# Fitting a helical minibinder to an SMI1/KNR4 family protein

The site on this target, an SMI1/KNR4 family protein from an unclassified Ruminococcus, mixes acidic side chains with aromatic rings and exposed loop backbone. A binder must cover the nonpolar patches without stranding the charges and hydrogen-bonding groups beside them.

Target sequence, possibly a single domain: MNIAEKYMTDMELNEPSNPLEINKTEDKLKIKFPEQYKKFLLSHNGAEGSIGENSYLVIWSIEDIISLNEEYGVFEFTPEILYFGSDGGDMAYAFDRRNSAVKIVEIPFESISVNDAVTLSDDFDDFIKLIYNR

Starting binder, 83 residues in three helices: GLDFLEKKRIAKEILEKIESGEGSIEDYKELLEIKMEFVEDELSELFEEIEEGKPSKRVLFAIHALKVKYKKLKKELEEAEAQ

Predicted starting complex, target first:
């Protein structure tokens, strides 16, 4: 059973992404997205809803990544990270590319320093499991 | 008020002053006030969504989290004002 079938049953799941759009976005941002995240996008190009008993999760579509990160000022203030979703409020979920292996962190949208980032997991599936179990 | 990115730029300048050791207690208070303005702006947007219809689970979760954050920031500001 994949992570969506197990942990995301109360969420609205989008239709599959265009794999060419994923590749184009990686090229523009000069990032290698985690393989589990790309696998998720190939099945569901974003998602939104309640997850677990206590959490809300938004995963943005691949087409919205660049513009939303620009809108929030990521490239100006915290270019070491890249937002891919949120808790539906003021907390962003992001890829932290400061290390050789990309990690997943949470950081407030209004943050002006990567020092505000809190590491959540080493990969996407564990991130989903963590949010589910909060 | 100031737009989201302008507030970030002002907050960044203040933070850099504080981290360099050149900041004052007044700079710290100003940074807290800007952080509270971010919360106030987001709450205002969420309340507008409620006026347009019944609040969703997203809106309710977000409002709760932001109220907790606001209360914490306000307490920090009050403590700084007492110094």
């Amino acid at each position: 059973m994949n992570i969506a079938e197990k942990y995301m049953t109360d969420m609205e799941l989008n239709e599959p992404s265009n794999p060419l759009e994923i590749n184009k976005t990686e090229d523009k941002l000069k990032i290698k997205f985690p393989e589990q995240y790309k696998k998720f996008l190939l099945s569901h190009n974003g998602a939104e809803g309640s997850i677990g008993e206590n959490s809300y999760l938004v995963i943005w579509s691949i087409e919205d990544i660049i513009s939303l990160n620009e809108e929030y000022g990521v490239f100006e203030f915290t270019p070491e990270i890249l937002y891919f979703g949120s808790d539906g409020g003021d907390m962003a979920y992001a890829f932290d590319r400061r290390n050789s292996a990309v990690k997943i962190v949470e950081i407030p949208f209004e943050s002006i320093s990567v020092n505000d980032a809190v590491t959540l997991s080493d990969d996407f599936d564990d991130f989903i499991k963590l949010i589910y179990n909060r | 008020g100031l737009d989201f990115l302008e507030k970030k730029r002002i907050a960044k300048e203040i933070l850099e002053k504080i981290e360099s050791g050149e900041g004052s207690i007044e700079d710290y208070k100003e940074l807290l006030e800007i952080k509270m303005e971010f919360v106030e702006d987001e709450l205002s947007e969420l309340f507008e969504e409620i006026e347009e219809g019944k609040p969703s689970k997203r809106v309710l979760f977000a409002i709760h989290a932001l109220k907790v954050k606001y209360k914490k920031l306000k307490k920090e500001l009050e403590e700084a004002e007492a110094q």

Every structure and outcome here is a computational prediction, not an experimental measurement. Each trial alters the best design so far, called the reference, and is compared with it.

## Trial 1

Changing binder phenylalanine 61 to leucine and valine 68 to lysine, both in helix 3, improves the modelled interface. Phe61 lies against target Asn54 and Tyr56, whereas Leu61 meets Asn54 and Ser55. The smaller side chain may fit this loop-to-strand junction more easily, though Lys68, which stays clear of the target, could contribute indirectly. Both changes enter the reference.

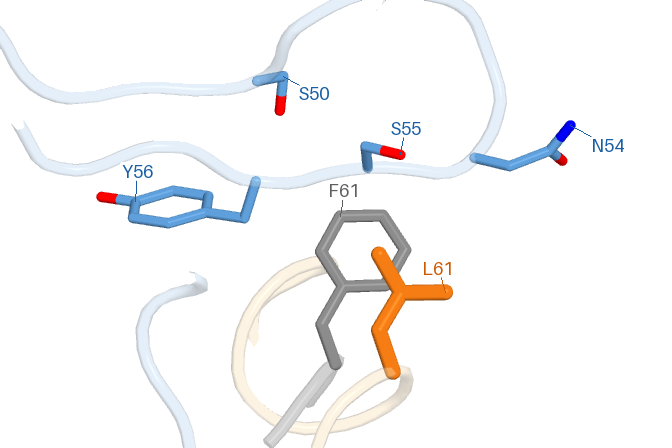
Phenylalanine 61 to leucine near target Asn54, Ser55 and Tyr56, with the old side chain gray, the new one orange and target residues blue. Here and below, any dashes link polar atoms that lie close in one sampled model; the text counts only contacts that most of the models share.

## Trial 2

With isoleucine 14 to leucine in helix 1 and lysine 72 to glutamate in helix 3, the modelled interface holds level. Neither binder position engages the target before or after, which may explain why even a charge reversal is tolerated. The reference stands.

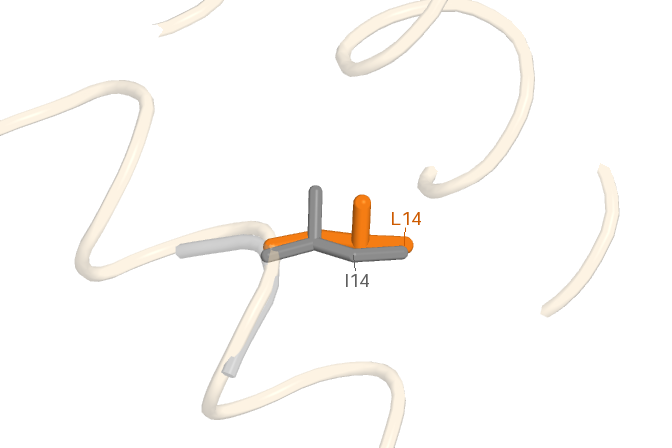
Isoleucine 14 to leucine, with no target residue near enough to draw.

## Trial 3

Glutamate 13 to lysine, tyrosine 28 to lysine and histidine 64 to asparagine, one in each binder helix, together improve the modelled interface. None makes lasting contact with the target in either form, so contacts do not explain the gain. Added positive charge may suit the acidic site. All three changes join the reference.

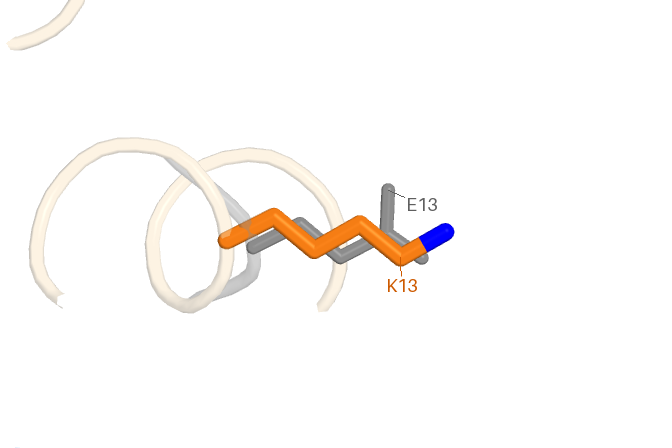
Glutamate 13 to lysine, with no target residue within drawing range.

## Trial 4

The binder takes glutamate 42 to glutamine, lysine 57 to histidine and arginine 58 to lysine, and the modelled interface deteriorates. Gln42, in helix 2, only grazes the target. In helix 3, His57 trades a hydrogen bond to the backbone of target Glu53 for one to Ser50. Lys58 remains against target Tyr56 and Gly88 and gains a salt bridge to Glu48, but loses arginine's bond to the Gly88 backbone. The backbone bonds may be worth more than their replacements. The reference is kept.

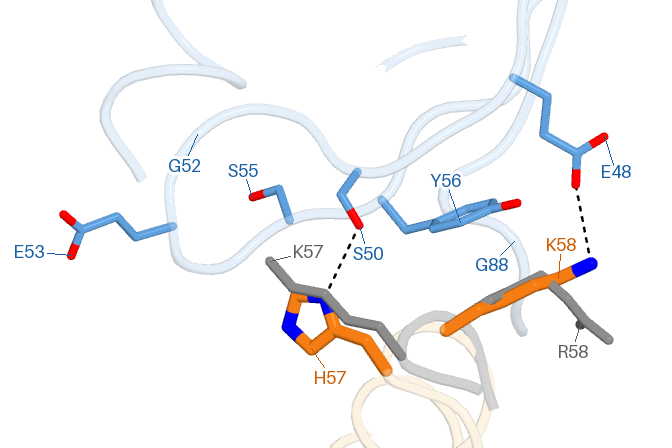
Arginine 58 to lysine and lysine 57 to histidine, with target Glu48, Ser50, Glu53, Tyr56 and Gly88.

## Trial 5

Leucine 15 to tryptophan, glutamate 19 to leucine and glutamate 42 to lysine leave the modelled interface about the same. Binder Trp15 extends from target Ile112 to Ser113, Leu19 gives up a faint contact with Asn115, and Lys42 settles against Gly89. Meanwhile, binder Lys12 loses its hydrogen bond to the Ile112 backbone, perhaps offsetting the added packing. Nothing is carried forward.

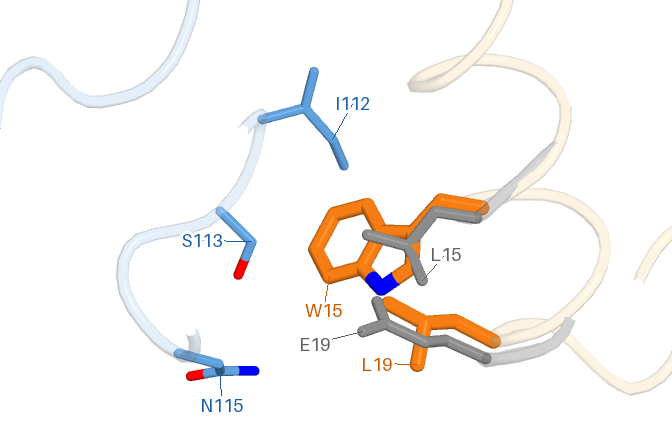
Leucine 15 to tryptophan and glutamate 19 to leucine, beside target Ile112, Ser113 and Asn115.

## Trial 6

After arginine 9 to tyrosine and phenylalanine 47 to tyrosine, the modelled interface is essentially unchanged. Binder Tyr9, in helix 1, retains contact with target Phe77 but cannot form arginine's salt bridge to Glu76, suggesting that this bridge is dispensable. Binder position 47 remains out of contact, and the reference stays.

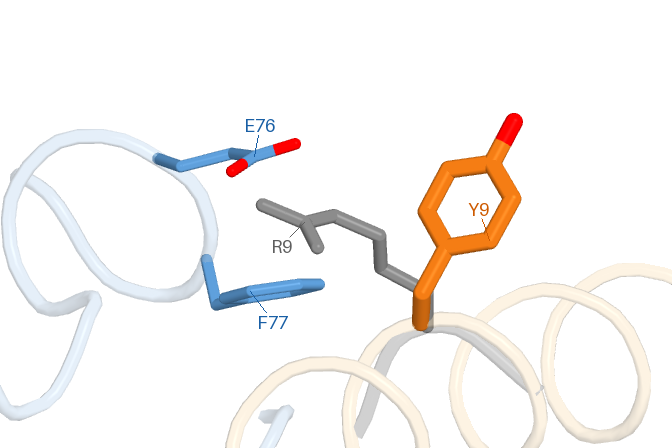
Arginine 9 to tyrosine, beside target Glu76 and Phe77.

## Trial 7

Leucine 15 to tyrosine, leucine 61 to asparagine and lysine 67 to leucine make the modelled interface deteriorate. Binder Tyr15 keeps contact with target Ile112 and adds hydrogen bonds to Ser113 and Asn115, but polar Asn61 only brushes Asn54 and Ser55. Losing leucine's packing is a plausible cost, as is removing a positive charge at binder position 67, which lies outside the interface. The changes are dropped.

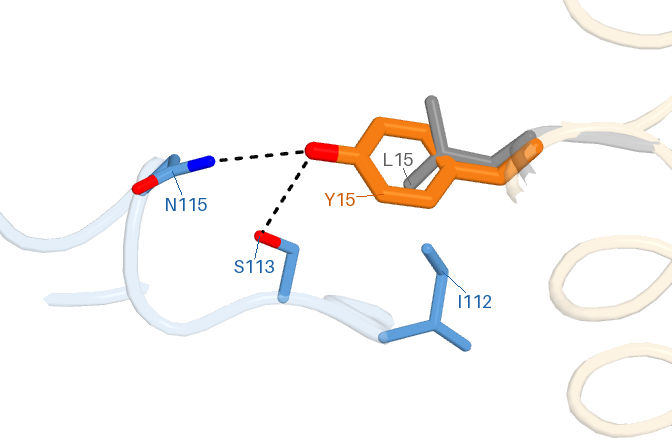
Leucine 15 to tyrosine, with target Ile112, Ser113 and Asn115.

## Trial 8

Combining glutamate 42 to lysine, lysine 57 to arginine and leucine 61 to tyrosine, the modelled interface deteriorates. Binder Lys42 rests against target Gly89, Arg57 bonds to the backbone of Gly52 as well as Glu53, and Tyr61 adds a bond to the Glu53 backbone while still meeting Asn54 and Ser55. These gains do not explain the decline. A ring at binder position 61 may fit less well than leucine, consistent with trial 1. The reference is retained.

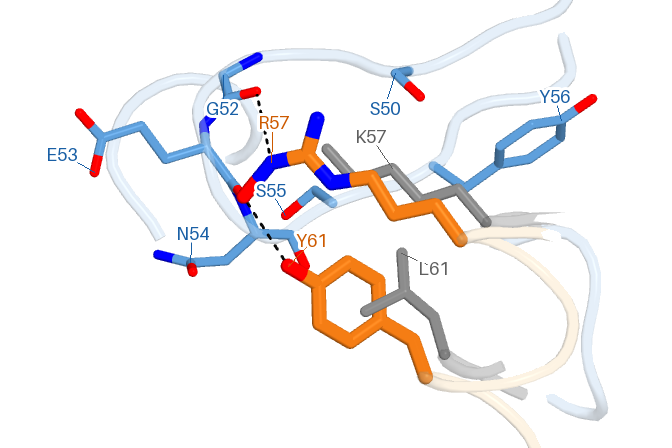
Lysine 57 to arginine and leucine 61 to tyrosine, along target Gly52, Glu53, Asn54 and Ser55.

## Trial 9

When arginine 9 to tyrosine is paired with leucine 46 to phenylalanine, the modelled interface deteriorates. Binder Tyr9 lies against target Phe77 and hydrogen-bonds to Glu76. Phe46, in helix 2, newly reaches target Gly89, while binder Leu61 loses contact with Asn54. Because Tyr9 is tolerated in trial 6, suspicion falls on Phe46, whose bulk may shift the binder. Neither change is kept.

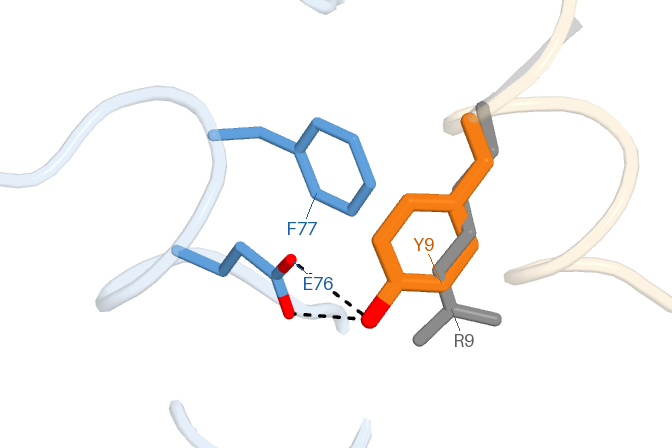
Arginine 9 to tyrosine, next to target Glu76 and Phe77.

## Trial 10

Arginine 9 to tyrosine, now with leucine 60 to asparagine, makes no appreciable difference to the modelled interface. Binder Tyr9 again keeps target Phe77 and gives up the Glu76 salt bridge, while position 60 has no regular partner on the target. This supports the reading of trial 9, and the reference stands.

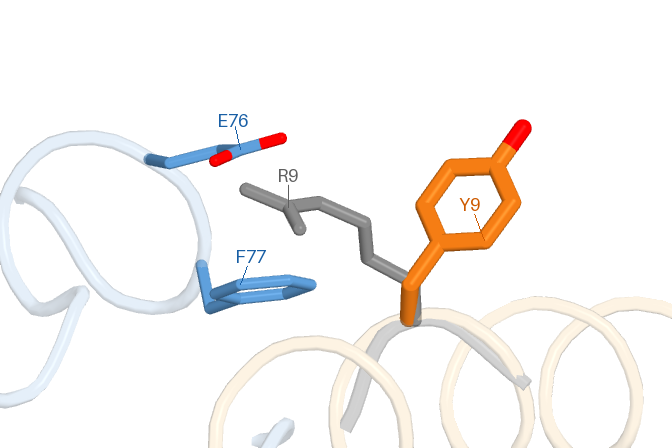
Arginine 9 to tyrosine, shown with target Glu76 and Phe77.

## Trial 11

With phenylalanine 38 to isoleucine and lysine 69 to asparagine, the modelled interface deteriorates sharply. Binder Lys69, in helix 3, forms salt bridges to target Asp90 and Glu110; neutral Asn69 offers only hydrogen bonds. Ile38, in helix 2, still touches Glu110, but binder Phe4 loses target Phe109 and Glu110. Binder Glu42 also ends up near Asp90 and Glu110, so repulsion probably compounds the lost charge pairing. Both changes are discarded.

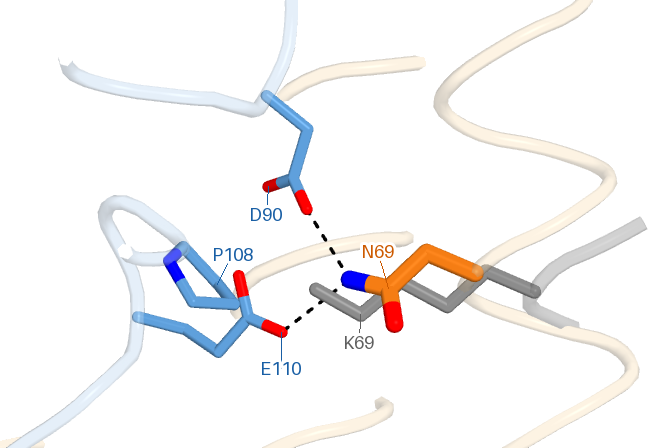
Lysine 69 to asparagine, with target Asp90, Pro108 and Glu110.

## Trial 12

Phenylalanine 4 to isoleucine, phenylalanine 38 to tryptophan and arginine 58 to histidine cause a large deterioration in the modelled interface. Binder Phe4, in helix 1, spans target Tyr72, Phe109 and Glu110; Ile4 reaches only Tyr72, although Trp38 picks up Phe109. His58 leaves target Gly88 and bonds to Ser50 and the Ser55 backbone. Binder Lys12 loses its bond to target Ile112, and Leu61 its contact with Ser55. The disturbance is too widespread to assign to one change, and the reference remains.

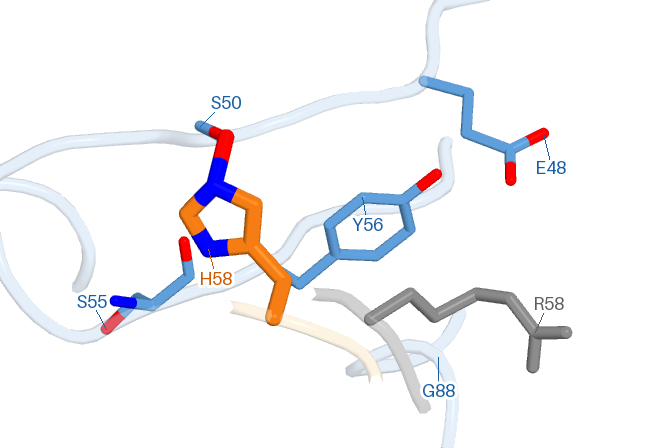
Arginine 58 to histidine, among target Ser50, Ser55, Tyr56 and Gly88.

## Trial 13

The modelled interface deteriorates severely with phenylalanine 4 to lysine and lysine 69 to histidine. Binder Lys4 abandons the aromatic patch, and His69, shorter and mostly uncharged, scarcely reaches target Asp90 and Glu110. Binder Lys8 also loses its bond to the backbone of target Ser111. Either the lost ring or the lost salt bridges could be responsible. Neither change survives.

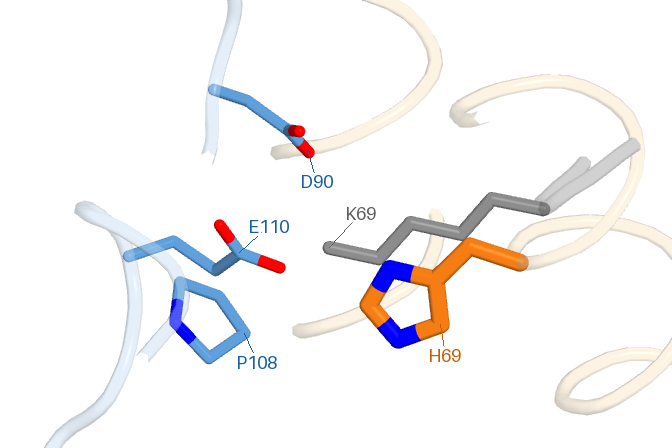
Lysine 69 to histidine, near target Asp90, Pro108 and Glu110.

## Trial 14

Lysine 12 to arginine and leucine 15 to alanine leave the modelled interface roughly level. Binder Arg12 stays against target Phe77 and Ile112, exchanging the Ile112 backbone bond for a salt bridge and backbone bond to Glu76. Small Ala15 retains only slight contact with Ile112. Gains and losses may cancel, and the reference is unaltered.

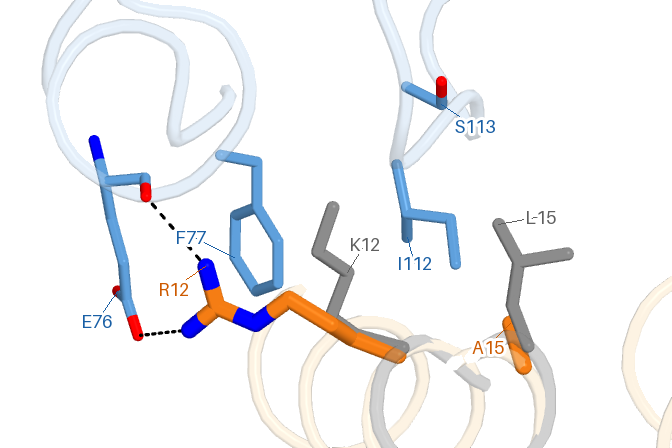
Lysine 12 to arginine and leucine 15 to alanine, with target Glu76, Phe77 and Ile112.

## Trial 15

Under arginine 9 to tryptophan, phenylalanine 38 to valine and lysine 57 to arginine, the modelled interface deteriorates greatly. Binder Trp9 covers target Glu76 and Phe77 without a salt bridge, and Arg57 broadens its contacts around Glu53. Val38 still meets target Glu110, but binder Glu42 approaches Asp90 and Glu110, as in trial 11. Shrinking position 38 may let these like charges close in. The set is not adopted.

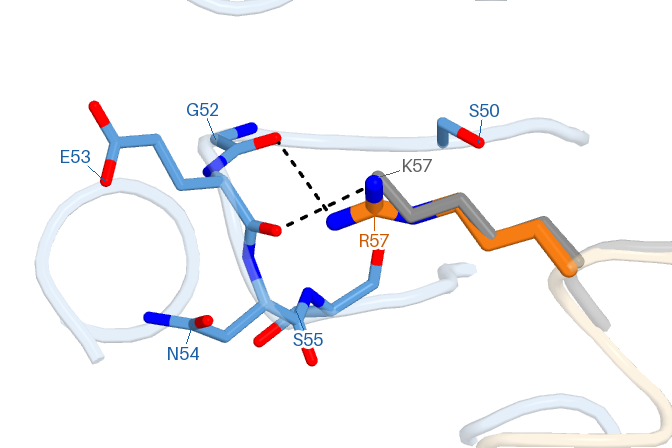
Lysine 57 to arginine, with target Ser50, Gly52, Glu53 and Asn54.

## Trial 16

Phenylalanine 4 to methionine with arginine 9 to valine makes the modelled interface deteriorate. Binder Met4 keeps target Tyr72 but loses Phe109 and Glu110, while Val9 keeps only Phe77. Since the Glu76 salt bridge appears dispensable, the missing ring is the likelier cause, though valine also suits helices poorly. The reference holds.

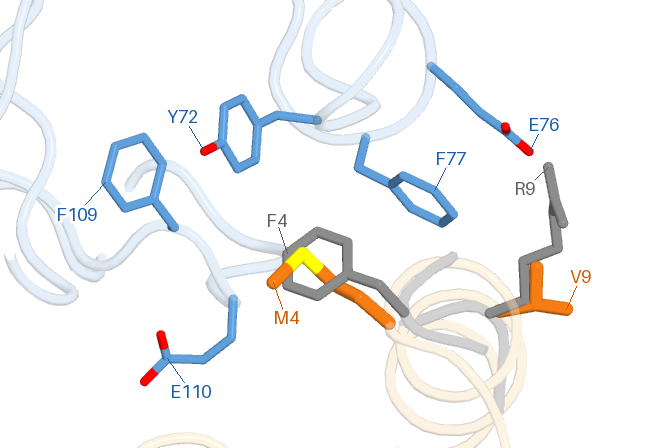
Phenylalanine 4 to methionine and arginine 9 to valine, with target Tyr72, Glu76, Phe77, Phe109 and Glu110.

## The final design

The best design comes from trial 3 and carries Lys13, Lys28, Leu61, Asn64 and Lys68. Its modelled interface is confidently predicted and greatly improved over the start.

Final sequence: GLDFLEKKRIAKKILEKIESGEGSIEDKKELLEIKMEFVEDELSELFEEIEEGKPSKRVLLAINALKKKYKKLKKELEEAEAQ

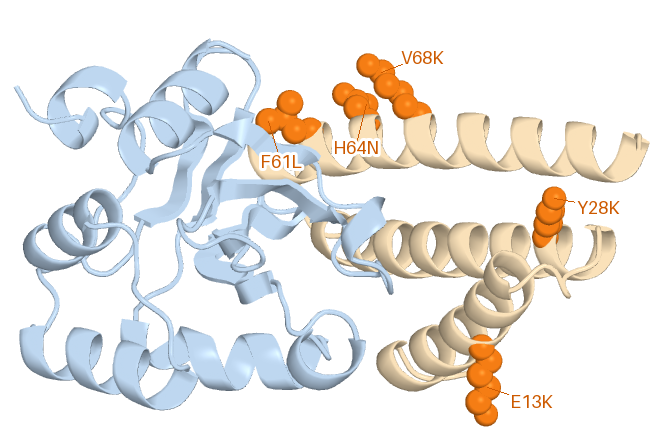
The final complex, with the target pale blue, the binder pale orange and side chains that differ from the start as orange spheres.

## What this target asks of a binder

The predictions favor phenylalanine at binder position 4, across target Tyr72 and Phe109, and at position 38, against Glu110, with Lys69 pairing with Asp90 and Glu110. Binder Lys8, never varied, bonds to the backbone of target Tyr72, Phe109 and Ser111, while a long basic residue at position 12 covers Phe77 and Ile112. In helix 3, the favored arrangement has Lys57 and Arg58 bonding to target backbone, compact Leu61 against Asn54 and Ser55, and Leu66 beside Asp90.

Binder positions 9 and 15 appear more permissive, and extra positive charge outside the interface may help. The predictions disfavor losing the ring at position 4, shrinking 38, neutralizing 69, adding bulk at 46, or bringing a binder carboxylate near target Asp90 and Glu110. Because every trial combines changes, these preferences remain inferences.